Side-chain choices in a minibinder against trigger factor

How does a small helical protein grip a surface where acidic side chains, hydrophobic patches and exposed backbone lie side by side? Covering such a site displaces water, and polar groups that lose their water need new partners. That is the problem posed by our target, the FKBP-type PPIase domain of trigger factor from Leifsonia xyli subsp. xyli.

The target sequence is: GDFAQIDLVAEIGGEEVDTAANISYEIGSGELIEGIDEALDTLTAGETTTFEAPLMGGDHEGENAQITVTLNAVKERELP

We start from this 65-residue minibinder: MSWEERMRRRLRRAVREVVREEGASREEERWLFNNFLSMSAFVKAASFRELKERIRRSLRAWRAQ

The two are predicted to dock like this:
């Protein structure tokens, strides 16, 4: 599918524990944290939403975090 | 070796292989490395082969914009 340019912020107990700025994610690929595709489905470019998911790596792997995702842009895959 | 150091080394190797295979530029290499490093805490575990495939797909999408 299409690629989304997104920002991610993970918070545990109100403290930011990880961030990713303007990363490129293939929508529907399943490579990122659970819930991300559903969250992105609610957004247009410039909008932000928050969902909860367990982190996949880092010092807090396996801990449930509040994930704030901002959709910066969507790049359509228009190749034949 | 820490998780971060292991992941960084693995990522560097995967990016270099894709760059070699796809003939990617220095700018493309830098973008790929930074992109995948940035999302590392948010990415499901993958084999080295799967990691390379993800990098290759992102490179091709980058080139298509």
């Amino acid at each position: 599918g299409d690629f989304a340019q997104i920002d991610l912020v993970a918070e545990i107990g109100g403290e930011e524990v990880d961030t990713a700025a303007n990363i490129s994610y293939e929508i529907g690929s399943g490579e990122l944290i659970e819930g991300i595709d559903e969250a992105l489905d609610t957004l247009t470019a410039g909008e932000t939403t928050t969902f909860e998911a367990p982190l996949m790596g880092g010092d807090h792997e396996g801990e449930n975090a509040q994930i704030t995702v901002t959709l910066n842009a969507v790049k359509e895959r228009e190749l034949p | 070796m820490s998780w971060e150091e292991r992941m960084r080394r693995r990522l560097r190797r995967a990016v270099r292989e894709v760059v070699r295979e796809e003939g990617a530029s220095r700018e493309e290499e830098r973008w790929l490395f930074n992109n995948f490093l940035s999302m590392s805490a948010f990415v499901k575990a993958a084999s080295f082969r799967e990691l390379k495939e993800r990098i290759r797909r992102s490179l091709r999408a980058w080139r298509a914009q």

Every structure and every effect on binding here comes from a computer prediction, not from a measurement. Each design mutates the running best binder and is compared with it.

We begin with Ser38Gln, in the binder's second helix, and predicted affinity increases. Serine contacts only the target's Ala20. Glutamine keeps that contact, reaches the target's Ile23 and forms a hydrogen bond to the backbone of Ala21. Its extra length probably lets it lie along the target strand while bringing an amide to the backbone. Gln38 is carried forward.

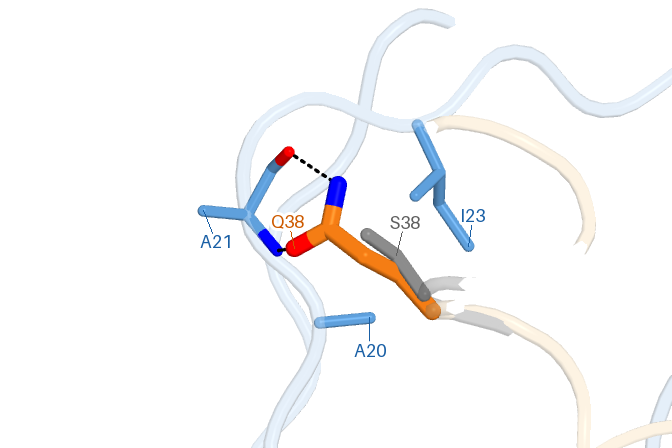
Ser38Gln is shown with the old side chain in gray, the new one in orange, and target residues Ala20, Ala21 and Ile23 in blue. The close-ups each come from a single predicted structure, whose polar contacts are dashed; the text follows the consensus of the predictions, so the two can differ.

At the same position, Gln38Val scores below the running best. Valine is short and branched, and its side chain cannot make glutamine's hydrogen bond to the target's Ala21. That is a plausible cause, but the modelled placement is too uncertain to tell us what valine touches.

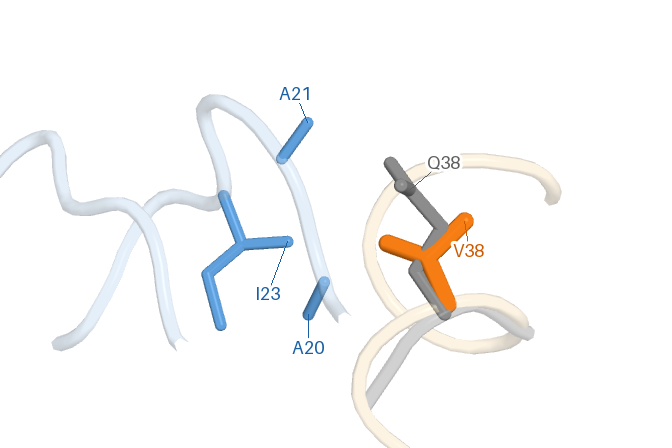
Gln38Val is shown with target residues Ala20, Ala21 and Ile23.

One turn along the helix, Ala41Lys is predicted to be advantageous. Alanine already rests against the target's Asp18, but offers nothing to its negative charge. Lysine keeps the contact and adds a salt bridge, the likely source of the gain. Lys41 joins the running best.

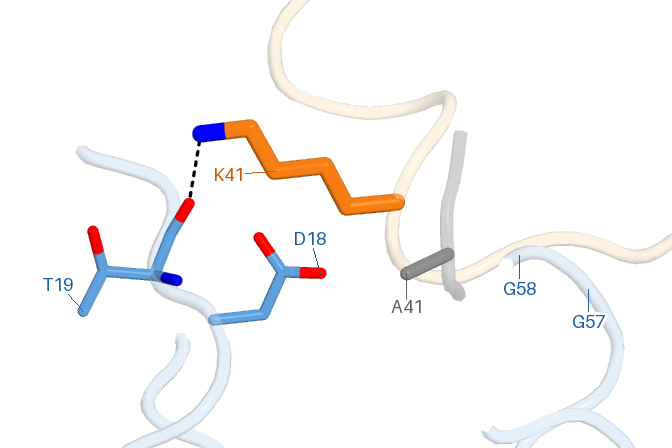
Ala41Lys is shown with target residues Asp18, Thr19, Gly57 and Gly58.

In the third helix, Arg57Leu is expected to reduce affinity. Arginine forms a salt bridge with the target's Glu26, whereas leucine only grazes that residue and Phe3. The binder's Met39 and Lys44 pick up contacts elsewhere, but these apparently do not make up for the lost charge pair.

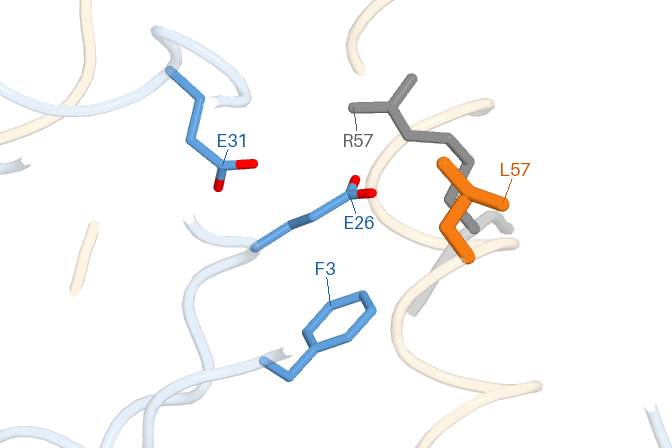
Arg57Leu is shown with target residues Phe3, Glu26 and Glu31.

The next design combines Phe36Tyr in the second helix with Gln65Arg at the binder's C-terminus, and predicted affinity decreases. Phe36 has no consistent partner, and tyrosine merely brushes the target's Glu31. Gln65 hydrogen-bonds to the target's Lys75, while arginine makes no lasting contact, perhaps because the two positive charges repel. Since the mutations come together, we cannot assign the loss to either.

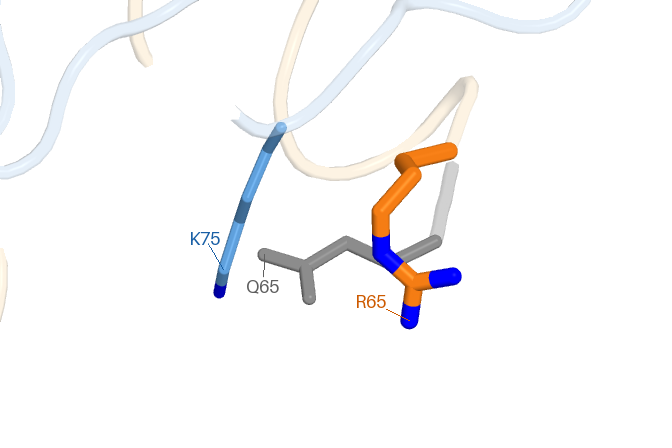
Gln65Arg is shown with target residue Lys75.

Back in the second helix, Lys41Arg is predicted to be tolerated, scoring about level with the running best. Arginine preserves the salt bridge to the target's Asp18 and adds contact with Gly57, along with hydrogen bonds between its own backbone and that of the target's Met56 and Gly57. These additions bring no clear benefit, which suggests that the shared positive charge matters most. Lysine stays.

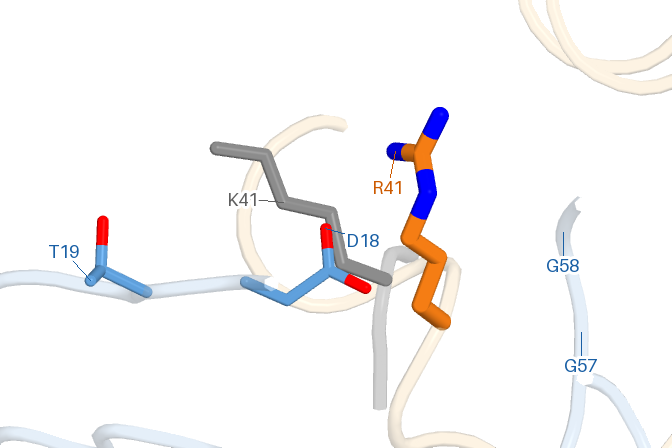
Lys41Arg is shown with target residues Asp18, Thr19, Gly57 and Gly58.

Next door, Phe42Leu is predicted to be damaging. The phenylalanine sits among the target's Leu8, Ala10, Asp18, Thr19 and Ala20. Leucine keeps a backbone hydrogen bond with the target's Ile33, but fits against only Leu8 and Ile33, and the binder's Lys41 loses its salt bridge. The larger, flat ring seems both to fill this pocket and to help position its neighbor.

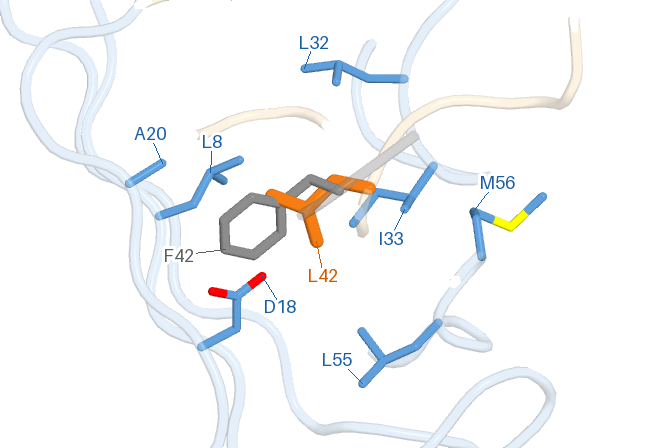
Phe42Leu is shown with target residues Leu8, Asp18, Ala20, Leu32, Ile33, Leu55 and Met56.

Lys44Leu, in the loop after the second helix, scores below the running best. Both residues touch the target's Met56, and leucine also makes a backbone hydrogen bond with its Glu31. However, the binder's Val43 loses contact with the target's Leu32. A shift in the loop may be responsible, as may the removal of a positive charge near an acidic surface.

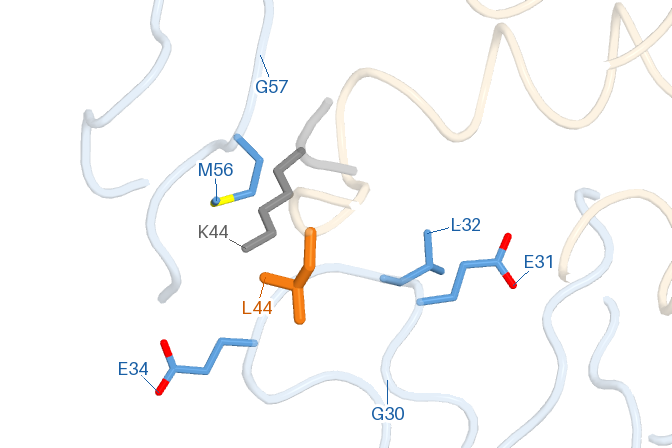
Lys44Leu is shown with target residues Gly30, Glu31, Leu32, Glu34, Met56 and Gly57.

With Ser58Leu, in the third helix, predicted affinity is essentially unchanged. Serine scarcely reaches the target's Phe3, while leucine settles against both Phe3 and Ser24. The binder's Met39 gains contact with the target's Glu31, but the binder's Trp31 loses its contact with Ser24. The gains and the loss may cancel, and the running best keeps serine.

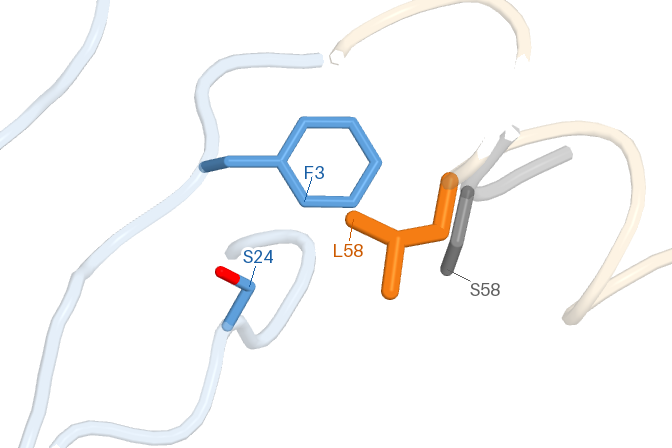
Ser58Leu is shown with target residues Phe3 and Ser24.

Phe36Lys, in the second helix, is expected to reduce affinity. Where phenylalanine has no regular target contact, lysine forms a salt bridge with the target's Glu31, and the binder's Met39 and Lys44 gain contacts too. Meanwhile, the binder's Trp3 and Val43 lose touch with the target's Gly58 and Leu32, respectively. These mixed changes do not clearly explain the result, but they show that a new salt bridge need not improve a design.

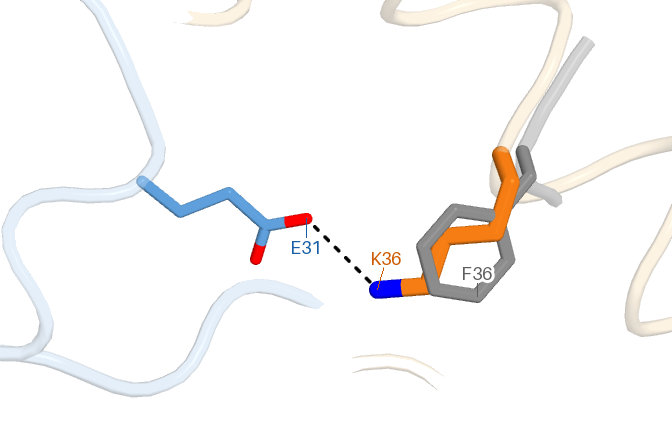
Phe36Lys is shown with target residue Glu31.

Returning to position 38 with Gln38Arg, we find that predicted affinity decreases. Arginine still hydrogen-bonds to the backbone of the target's Ala21, but gives up glutamine's close fit against Ala20 and Ile23. A new contact between the binder's Lys44 and the target's Leu32 does not rescue it. Of the residues tried here, only glutamine is seen to combine the packing with the hydrogen bond, which may be why it leads.

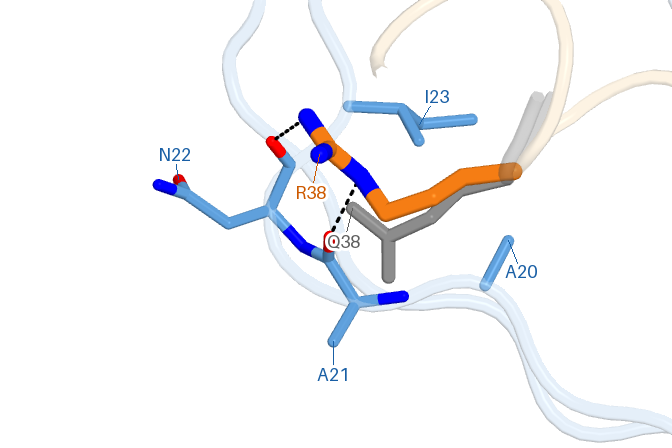
Gln38Arg is shown with target residues Ala20, Ala21, Asn22 and Ile23.

The design carrying Lys41Tyr scores below the running best. Tyrosine lies against the target's Asp18, Gly57 and Gly58, so it touches more residues than lysine does, but it cannot form the salt bridge. Taken with alanine and arginine, this suggests that charge counts for more than bulk opposite Asp18.

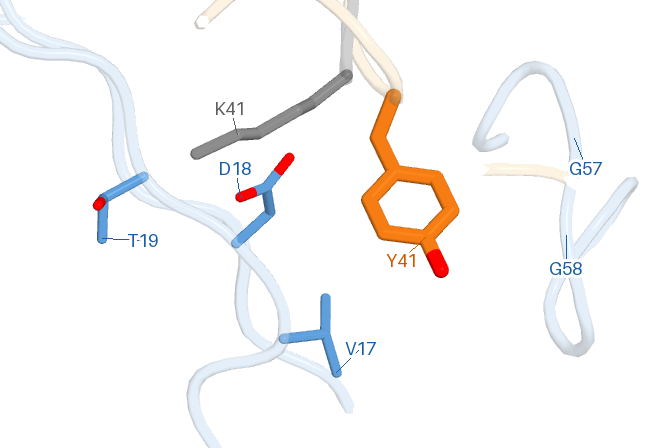
Lys41Tyr is shown with target residues Val17, Asp18, Thr19, Gly57 and Gly58.

In the binder's loop, Val43Met is expected to enhance affinity. Valine and methionine both contact the target's Leu32, and the neighboring binder residue Lys44 now also rests against the target's Glu31. The longer, more flexible methionine may fit the leucine better or let the loop settle, although the contacts change too little to be sure. Met43 is carried forward.

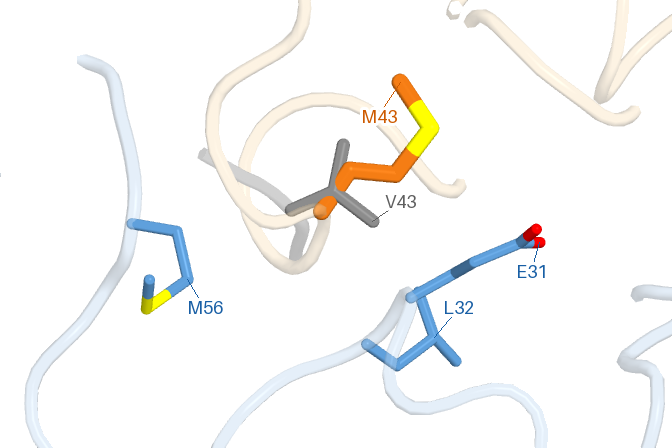
Val43Met is shown with target residues Glu31, Leu32 and Met56.

Arg57Asn, in the third helix, is predicted to be damaging. In the running best, arginine pairs with both Glu26 and Glu31 of the target. The short, neutral asparagine makes only glancing contact with the target's Phe3 and Glu26, and the binder's Lys44 loses a hydrogen bond to the target backbone at Gly30. Like hydrophobic bulk, polarity alone seems a poor substitute for a long, charged side chain here.

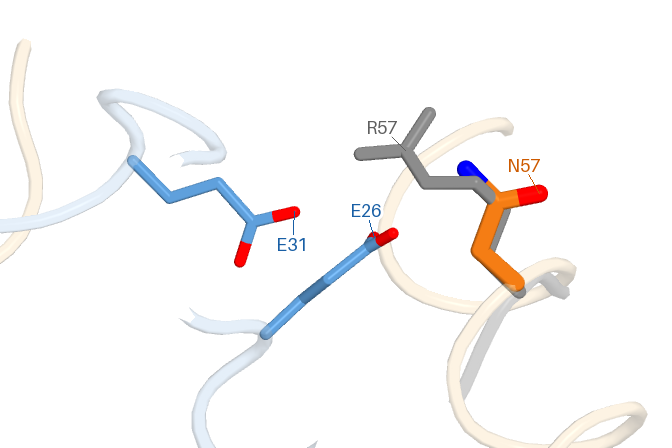
Arg57Asn is shown with target residues Glu26 and Glu31.

Ser58Asn and Trp62Tyr come together in the third helix, and this design scores above the running best. In place of serine's faint contact with the target's Phe3, asparagine fits against Phe3 and Ser24 and hydrogen-bonds to both the backbone and the side chain of Ser24. Neither tryptophan nor tyrosine at binder position 62 engages the target consistently. The hydrogen bonds, which leucine at position 58 could not supply, are an attractive explanation, but neither mutation is tested alone. Both are kept.

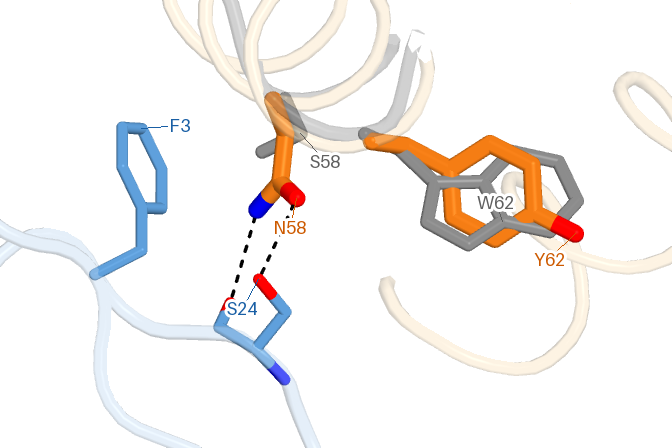
Ser58Asn and Trp62Tyr are shown with target residues Phe3 and Ser24.

When Arg57Lys is paired with Gln65Arg, predicted affinity decreases. Lysine retains the salt bridges to the target's Glu26 and Glu31, and the terminal arginine touches the target's Lys75, as glutamine now does. The contacts therefore leave the result unexplained. Lysine may span two carboxylates less well than arginine, or Arg65 may be repelled by Lys75, and this design cannot separate those possibilities.

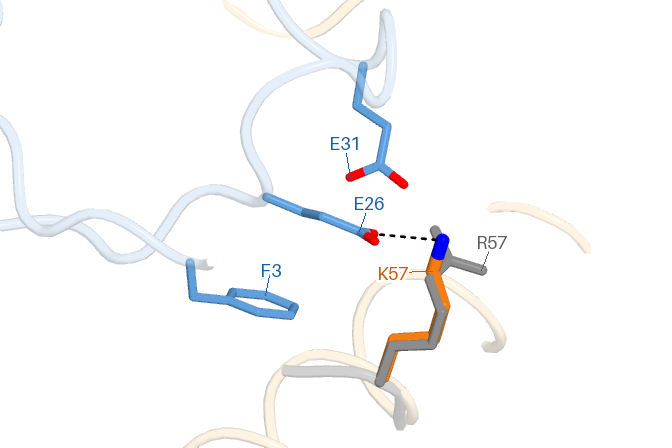
Arg57Lys is shown with target residues Phe3, Glu26 and Glu31.

The best design overall carries Ser38Gln, Ala41Lys, Val43Met, Ser58Asn and Trp62Tyr. It scores far above the starting design, and its interface is predicted with confidence.

Its sequence is: MSWEERMRRRLRRAVREVVREEGASREEERWLFNNFLQMSKFMKAASFRELKERIRRNLRAYRAQ

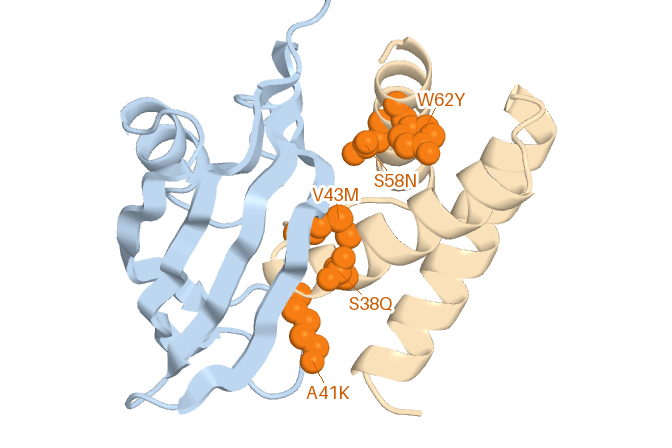
The final complex is shown with the target in pale blue, the binder in pale orange, and the side chains that differ from the start as orange spheres.

So what does this target want from a binder? The predictions favor a hydrophobic center, with the binder's Phe42 filling the pocket around the target's Leu8, Ala10 and Ala20, and its Met39 and Met43 against the target's Leu32. Around that center they favor well-placed positive charges: lysine or arginine at position 41 for the target's Asp18, arginine at 57 for its Glu26 and Glu31, and lysine at 44 in the loop. Along the target's strand they favor amides that can reach the backbone, namely glutamine at 38 and asparagine at 58, the latter assessed only alongside Tyr62. The binder's Trp3, Trp31, Asn35, Arg54 and Ala61 also line the modelled interface, although, like Met39, they are never varied.

The predictions argue against replacing the ring at 42 with leucine, removing the charge at 41, 44 or 57, putting valine or arginine at 38, and adding lysine at 36. Both designs with arginine at 65 also fall behind, though each has a second mutation. Even on this acidic surface, the predictions favor positive charge only at particular positions, and extra contacts alone are no assurance of higher predicted affinity.